A protein surface that mixes exposed nonpolar side chains with positive charges asks two things of a binder: cover the greasy parts, and leave the charges either a partner or access to water. The site considered here, on a DUF771 domain-containing protein from Bacillaceae, is such a mixture, with tyrosine, leucine, proline and phenylalanine alongside arginine and lysine.

The target sequence: MKLSLHDLPVSEQAVYTALKELPLEEKKTLWRLLQYTNKDHICLIPFPTANVAALNAKNIIVENPNYRGSGKSYYVLRNAPHLMKKLQAFAGRPNPLS

The starting binder, a 125-residue nanobody: QVQLQESGGGLVQPGGSLRLSCAASGFTLRKYFMSWVRQAPGEGREWVSYIMPDDDWDYYADSVKGRFTIARDNVKNTLYLLMDSLKSDDTAVYYCARLPMYNYKNDEPNPSEVWGQGTQVTVSS

Here is the predicted structure of the unmutated complex.
Amino acid sequence: MKLSLHDLPVSEQAVYTALKELPLEEKKTLWRLLQYTNKDHICLIPFPTANVAALNAKNIIVENPNYRGSGKSYYVLRNAPHLMKKLQAFAGRPNPLS
Amino acid sequence: QVQLQESGGGLVQPGGSLRLSCAASGFTLRKYFMSWVRQAPGEGREWVSYIMPDDDWDYYADSVKGRFTIARDNVKNTLYLLMDSLKSDDTAVYYCARLPMYNYKNDEPNPSEVWGQGTQVTVSS
Repeated sequence: MKLSLHDLPVSEQAVYTALKELPLEEKKTLWRLLQYTNKDHICLIPFPTANVAALNAKNIIVENPNYRGSGKSYYVLRNAPHLMKKLQAFAGRPNPLS
Repeated sequence: QVQLQESGGGLVQPGGSLRLSCAASGFTLRKYFMSWVRQAPGEGREWVSYIMPDDDWDYYADSVKGRFTIARDNVKNTLYLLMDSLKSDDTAVYYCARLPMYNYKNDEPNPSEVWGQGTQVTVSS
């Protein structure tokens, strides 16, 4: 299965293009985070690595200010909900961003 | 009954090596973020390393990168921390932890953290 730019709302097409242009290690990191991101765009990891920090700096993920527990929580792709759902549908398949 | 039990700590000289083990019972270790965390006397907890579910990707704090290795044996349901080139700054109680996580198929997070009781590592000349 292949994700096409034209399968996305116009408002999200620029986001998809930006994701395709990420460095390989950041694409891999985002792909892994998406497997553990819920329908409200929230993920939780033990601590942020350099690749997570780079995604945060690019606003692809944004620190969740409401989280108070162990680890760090982020919002993922809040500006591209259709893109996120399509990417998550590829779980267990080759990374569609590569 | 969900449990984590650490072992393998001890007294070692600077430059030495240790292997810590964390035996998991009551759950399948492979399905969760599994972490090592340490706490030196009078200090807060410091995240050391973690490994992602269903994946062999591992992550390390800068202070231990290149010296420590996290590993998982899914047959034995056991997490390891292989520590090389130990320094006095590595002296701490080391804890194994399972963290809550989200799942894209279901909205229900794992509701609780699970922590072991810790194993003491002392690096002293």

Nothing here is measured; every structure and outcome is a computed prediction. Numbering runs sequentially along each chain and follows no antibody scheme.

In the starting model, the binder's F33, W47 and Y50 gather around target P46, while its F33, M52, P53 and M101 surround target Y36. The binder's CDR3 loop also reaches the target strand from I42 to L44. A script picks the replacements, and each candidate is built from and compared with the best design so far, called the reference.

Once F33H/D107S is introduced, the predicted interaction with the target weakens sharply. F33, in CDR1, rests against target Y36 and P46, while D107, in CDR3, has no consistent partner. The candidate cannot be placed reliably on the target. A more polar ring may suit that patch poorly, but the two replacements cannot be judged separately.

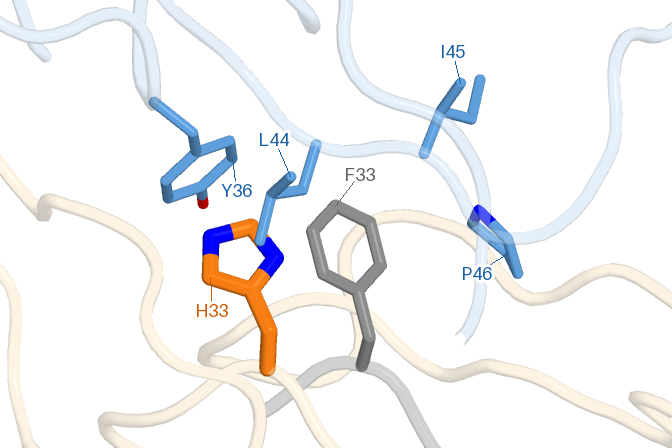
F33H, with the old side chain in gray, the new one in orange, and target Y36, L44, I45 and P46 in blue. The close-ups each come from a single predicted structure, whose polar contacts are dashed; the text goes by what most predictions agree on, which may be fewer bonds.

Y104Q appears to have little effect on predicted binding. This CDR3 tyrosine touches target Q35, Q88 and A91. Glutamine keeps only Q88, but the backbone of binder N106 gains a hydrogen bond to target N38, which may offset the loss. The starting design remains the reference.

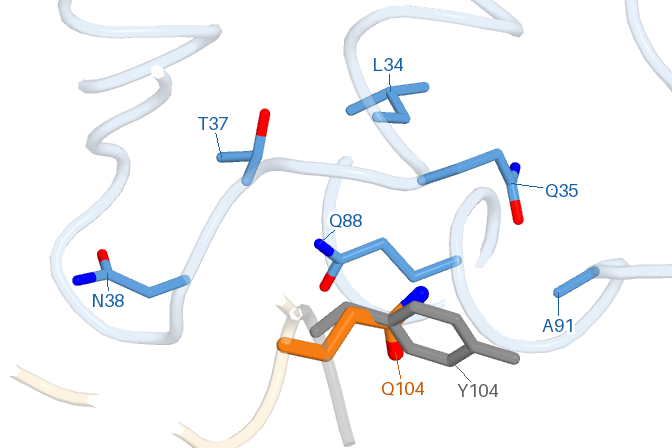
Y104Q beside target Q35, N38, Q88 and A91.

On this prediction, Y102L would make binding weaker. The tyrosine, also in CDR3, lies across target N38, I42, C43 and L44, and with leucine no dependable bound arrangement emerges. A smaller, branched side chain probably cannot cover the strand as a flat ring does.

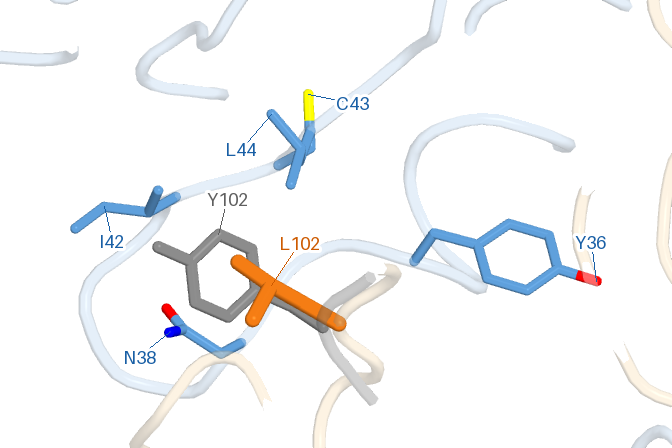
Y102L with target N38, I42, C43 and L44.

Carrying L99S/Y104Q, the nanobody is expected to bind about as well as the reference, which stays in place. In CDR3, serine only grazes target P46, where leucine sat against it. Q104 touches target Q88 and forms a backbone-to-backbone hydrogen bond with target K39, and binder N106 again bonds to target N38. Polar gains may balance the lost packing.

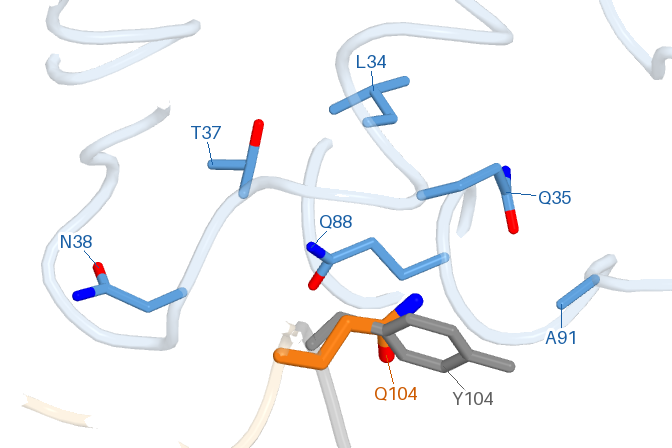
Y104Q amid target Q35, T37, N38 and Q88.

There is reason to expect that F33Y/P53F makes binding weaker. Both original residues contact target Y36, and P53, in CDR2, also hydrogen-bonds to it through its backbone. Enlarging both could crowd that tyrosine, though the candidate's modelled position is too uncertain to confirm this.

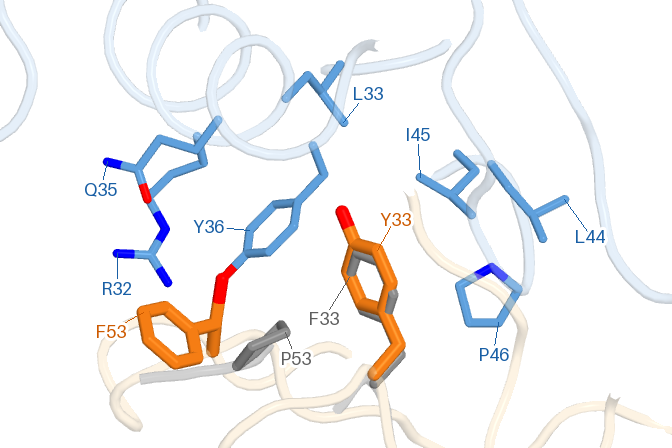
F33Y/P53F around target R32, Y36 and P46.

Once Y104V is introduced, the modelled interaction weakens. No trustworthy complex shows what becomes of the tyrosine's contacts with target Q35, Q88 and A91. Since glutamine is tolerated here, losing the ring is unlikely to be the whole explanation; valine's branching close to the backbone may disturb the loop.

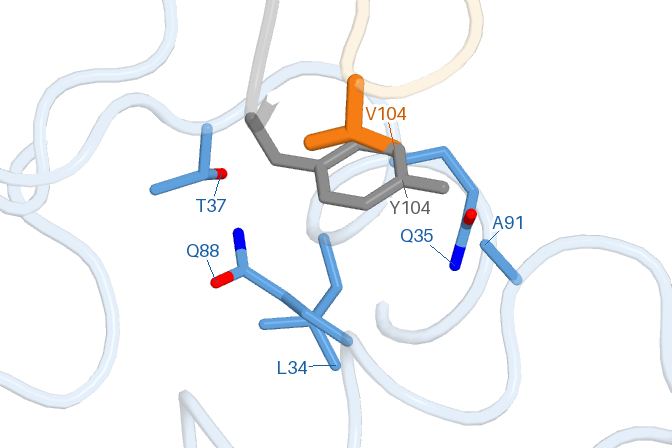
Y104V near target Q35, Q88 and A91.

W57E/N103R appears to improve predicted binding, and this candidate becomes the reference. In CDR2, tryptophan lay against the positively charged target residues K28 and R32; glutamate keeps contact with R32 and adds a salt bridge to it. In CDR3, an asparagine that only brushed the target gives way to an arginine resting on target Y36. Binder Y104 also gains a backbone-to-backbone hydrogen bond with target Q35. Either replacement, or both, could supply the benefit.

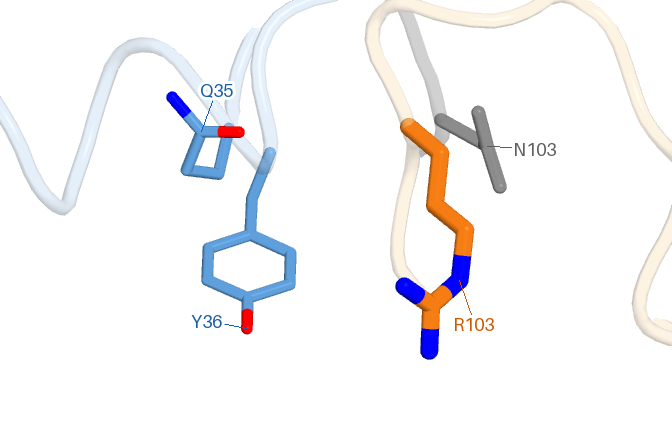
N103R beside target Q35 and Y36.

On this prediction, D55G/Y104R would make binding weaker. Binder position 55, in CDR2, has no lasting contact before or after, although glycine could loosen the loop. R104 hydrogen-bonds to the backbone of target Q88 but gives up the tyrosine's packing and backbone bond with target Q35. Binder E113 also loses its bond to the backbone of target S70, so the losses may outweigh the gain.

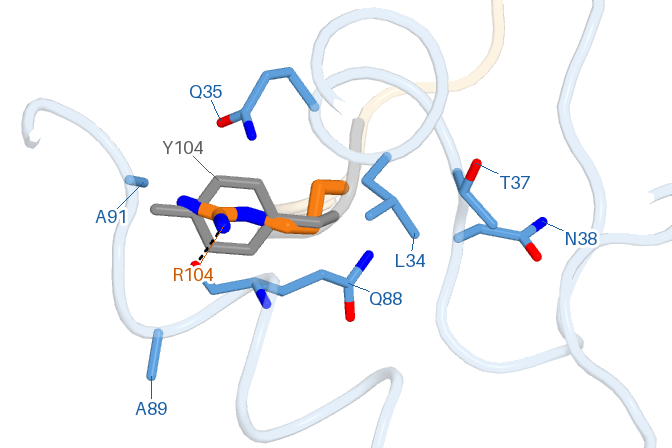
Y104R with target Q35, Q88, A89 and A91.

Carrying E57D/R103Q, the nanobody is predicted to bind much like the reference, so neither replacement is kept. The shorter aspartate still forms the salt bridge with target R32. Glutamine only skims target Y36, and the backbone bond between binder Y104 and target Q35 disappears. That these losses cost so little hints that the acid at 57 matters more than the arginine at 103.

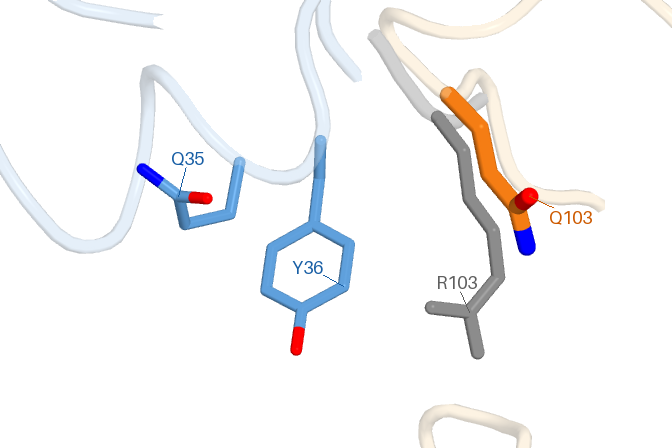
R103Q next to target Q35 and Y36.

There is reason to expect that Y50M/D54H makes binding much weaker. Both sit in CDR2, where D54 has no regular target partner but Y50 covers target P46 and F47 and hydrogen-bonds to the F47 backbone. Methionine has neither the ring nor the hydroxyl, which makes it the likelier culprit, though the pair yields no reliable complex to inspect.

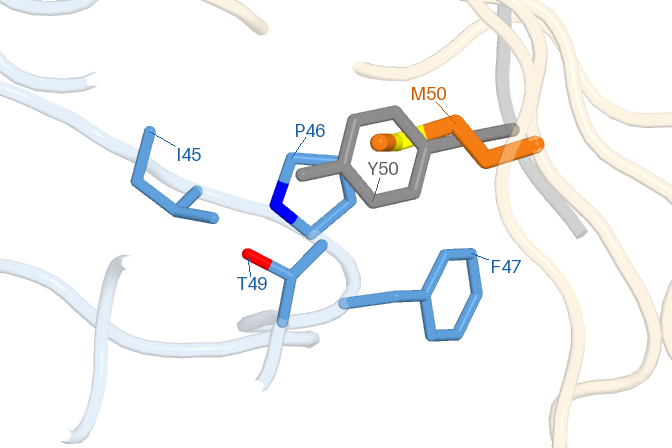
Y50M with target I45, P46, F47 and T49.

Once M101V is introduced, the computed interaction strengthens, and the replacement joins W57E/N103R in the reference. Both side chains at this CDR3 position lean on target Y36. Nearby, binder Y104 trades its backbone bond with target Q35 for contact with target K39. A compact, less flexible side chain may seat the loop better, but the contacts alone do not explain the gain.

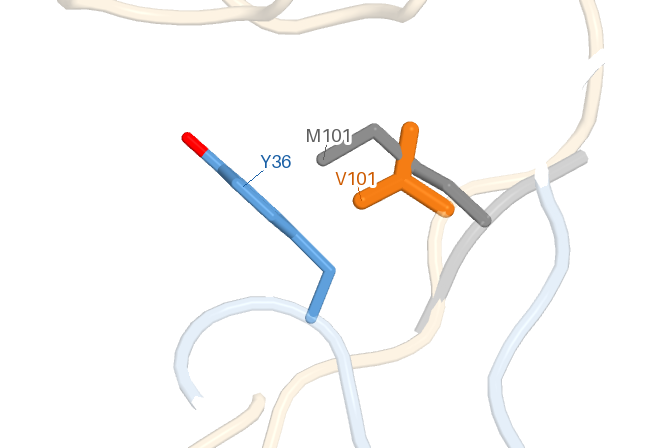
M101V against target Y36.

V101R appears to impair predicted binding. Arginine still reaches target Y36, but binder Y104 loses its contact with target K39. Since methionine, valine and arginine all touch the same ring, the difference plausibly lies in a preference for something short and nonpolar.

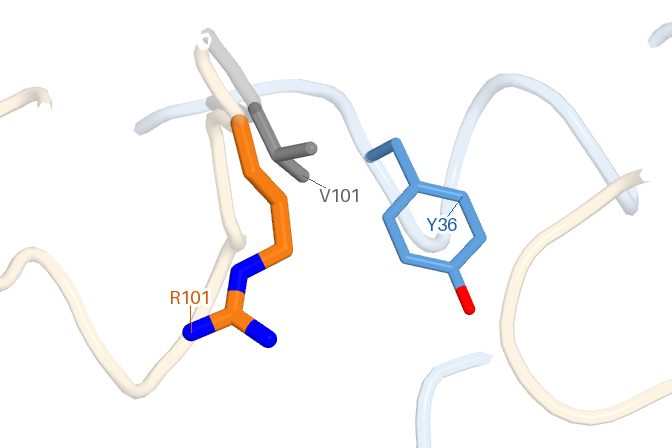
V101R against target Y36.

On this prediction, L99R would make binding weaker. In the current reference, leucine contacts target L44, P46 and S70. Arginine keeps P46 and hydrogen-bonds to S70 but leaves L44, while binder F33 parts from target I45 and framework residue W47 from target P46 and S70. A long, charged side chain seems to unsettle its neighbors where the small serine was tolerated.

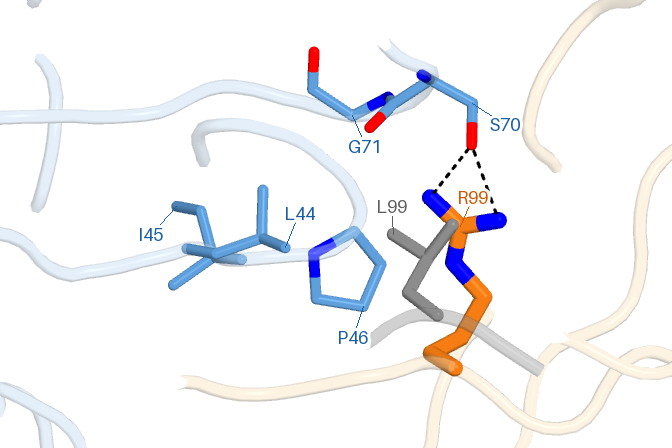
L99R among target L44, I45, P46 and S70.

Carrying P53A/Y102W, the nanobody is expected to be a far weaker binder than the reference. Alanine preserves proline's packing and backbone bond with target Y36. Tryptophan contacts target C43 in place of L44, and binder Y104 loses both a backbone bond with target T37 and its contact with target K39. The larger ring may displace CDR3, or removing proline may relax CDR2.

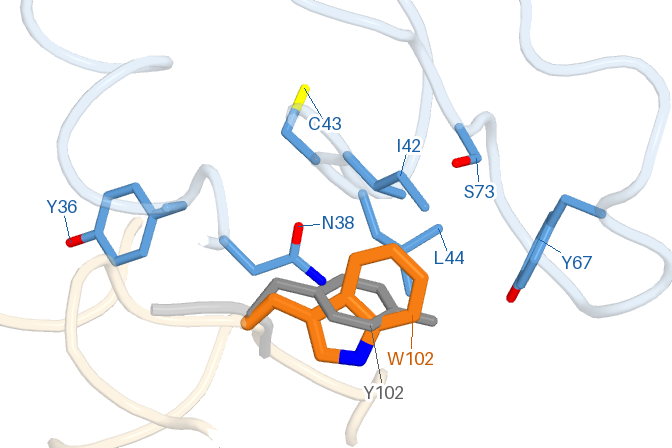
Y102W with target N38, I42, C43 and L44.

There is reason to expect that Y50M/Y59S makes binding much weaker. Methionine retains target P46 but loses the packing and hydrogen bond at target F47, while S59, also in CDR2, still touches target T49. New hydrogen bonds form elsewhere, yet binder W47, M52 and E57 lose packing against target S70, Y36 and R32, respectively. Both candidates containing Y50M fare very poorly, which points to that tyrosine without isolating it.

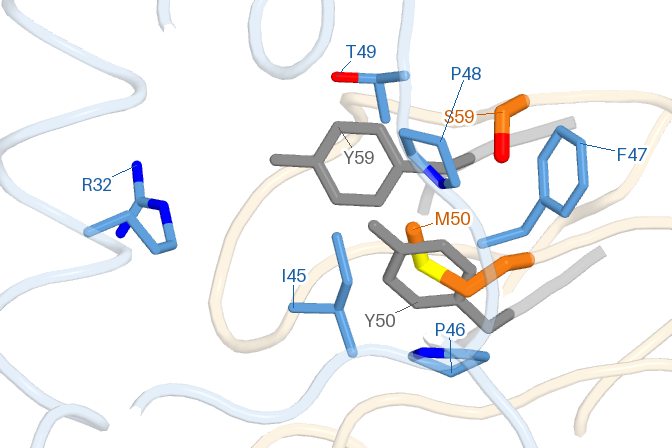
Y50M/Y59S beside target R32, P46, F47 and T49.

Once L99F/Y104P is introduced, the predicted interaction strengthens, and both replacements enter the reference. Phenylalanine keeps leucine's contacts with target L44, P46 and S70 and extends to G71. Proline gives up the tyrosine's links to target T37 and K39 and sits against Q35 and Q88. Binder E113 gains a hydrogen bond to target Y67 and contact with G69. Broader nonpolar coverage and a stiffer CDR3 are both plausible causes.

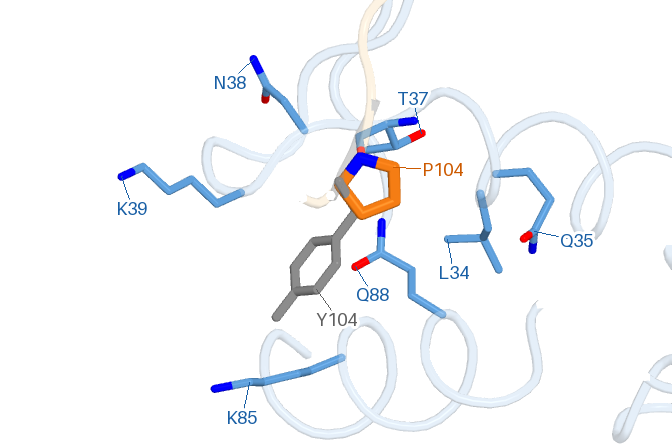
Y104P near target Q35, T37, K39 and Q88.

N106S/D107S appears to impair modelled binding. Binder position 106 stays at the fringe of the interface, but D107, unpartnered at the start, forms a salt bridge with target K39 in this reference. Serine exchanges that for hydrogen bonds to target N38 and D40, apparently a poor trade. Binder F99 also loses target L44 and G71, and binder F33 loses target I45.

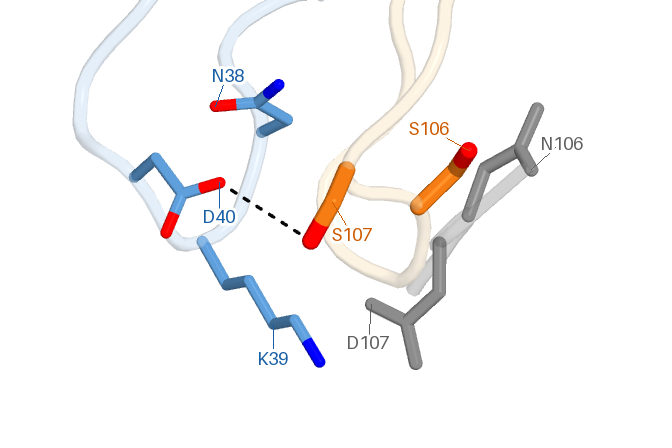
N106S/D107S with target N38, K39 and D40.

On this prediction, K105G/N106T would make binding much weaker. These CDR3 positions at most graze target N38 or K39, before or after, so direct contacts do not account for the drop. A flexible glycine beside a branched threonine may change the loop's shape.

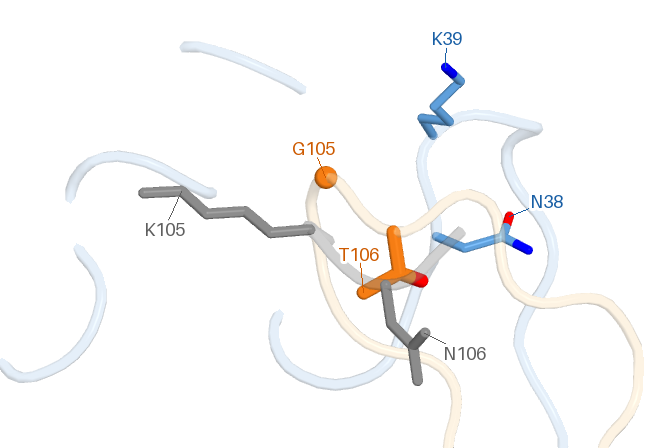
K105G/N106T beside target N38 and K39.

The best design overall carries W57E/L99F/M101V/N103R/Y104P. It is predicted to bind far better than the starting nanobody, with moderate confidence in the modelled interface.

Its sequence: QVQLQESGGGLVQPGGSLRLSCAASGFTLRKYFMSWVRQAPGEGREWVSYIMPDDDEDYYADSVKGRFTIARDNVKNTLYLLMDSLKSDDTAVYYCARFPVYRPKNDEPNPSEVWGQGTQVTVSS

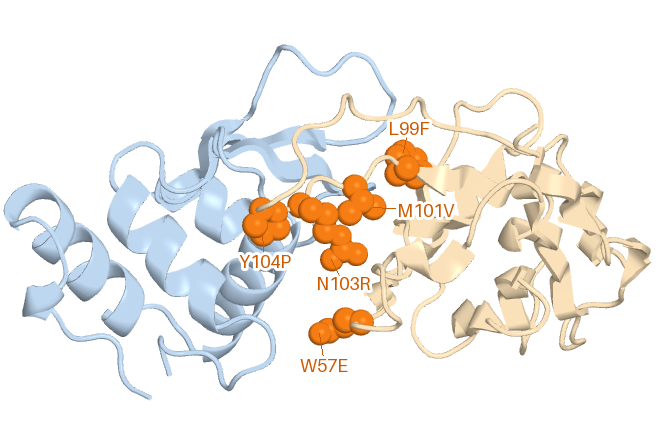
The whole final complex, with the target in pale blue, the binder in pale orange, and side chains that differ from the start as orange spheres.

The predictions favor a binder that covers the target's I42 to F47 stretch with aromatic side chains: phenylalanine at binder positions 33 and 99, tyrosine at 102, and a tyrosine at 50 that also hydrogen-bonds to the target backbone. Around target Y36, they favor keeping binder P53 and placing a compact nonpolar residue such as valine at 101. The target's positive charges appear best met by acids, with glutamate or aspartate at binder position 57 facing R32 and aspartate at 107 facing K39. Binder position 104 needs no aromatic ring and accommodates proline alongside F99. Many of these preferences come from paired replacements, so their individual weights are uncertain.

The predictions argue against arginine at binder positions 99 and 101, leucine at 102 and valine at 104. They also suggest caution with extra bulk at 53 or 102, with removing Y50, and with altering K105 and N106, which may shape CDR3 while making almost no contact with the target.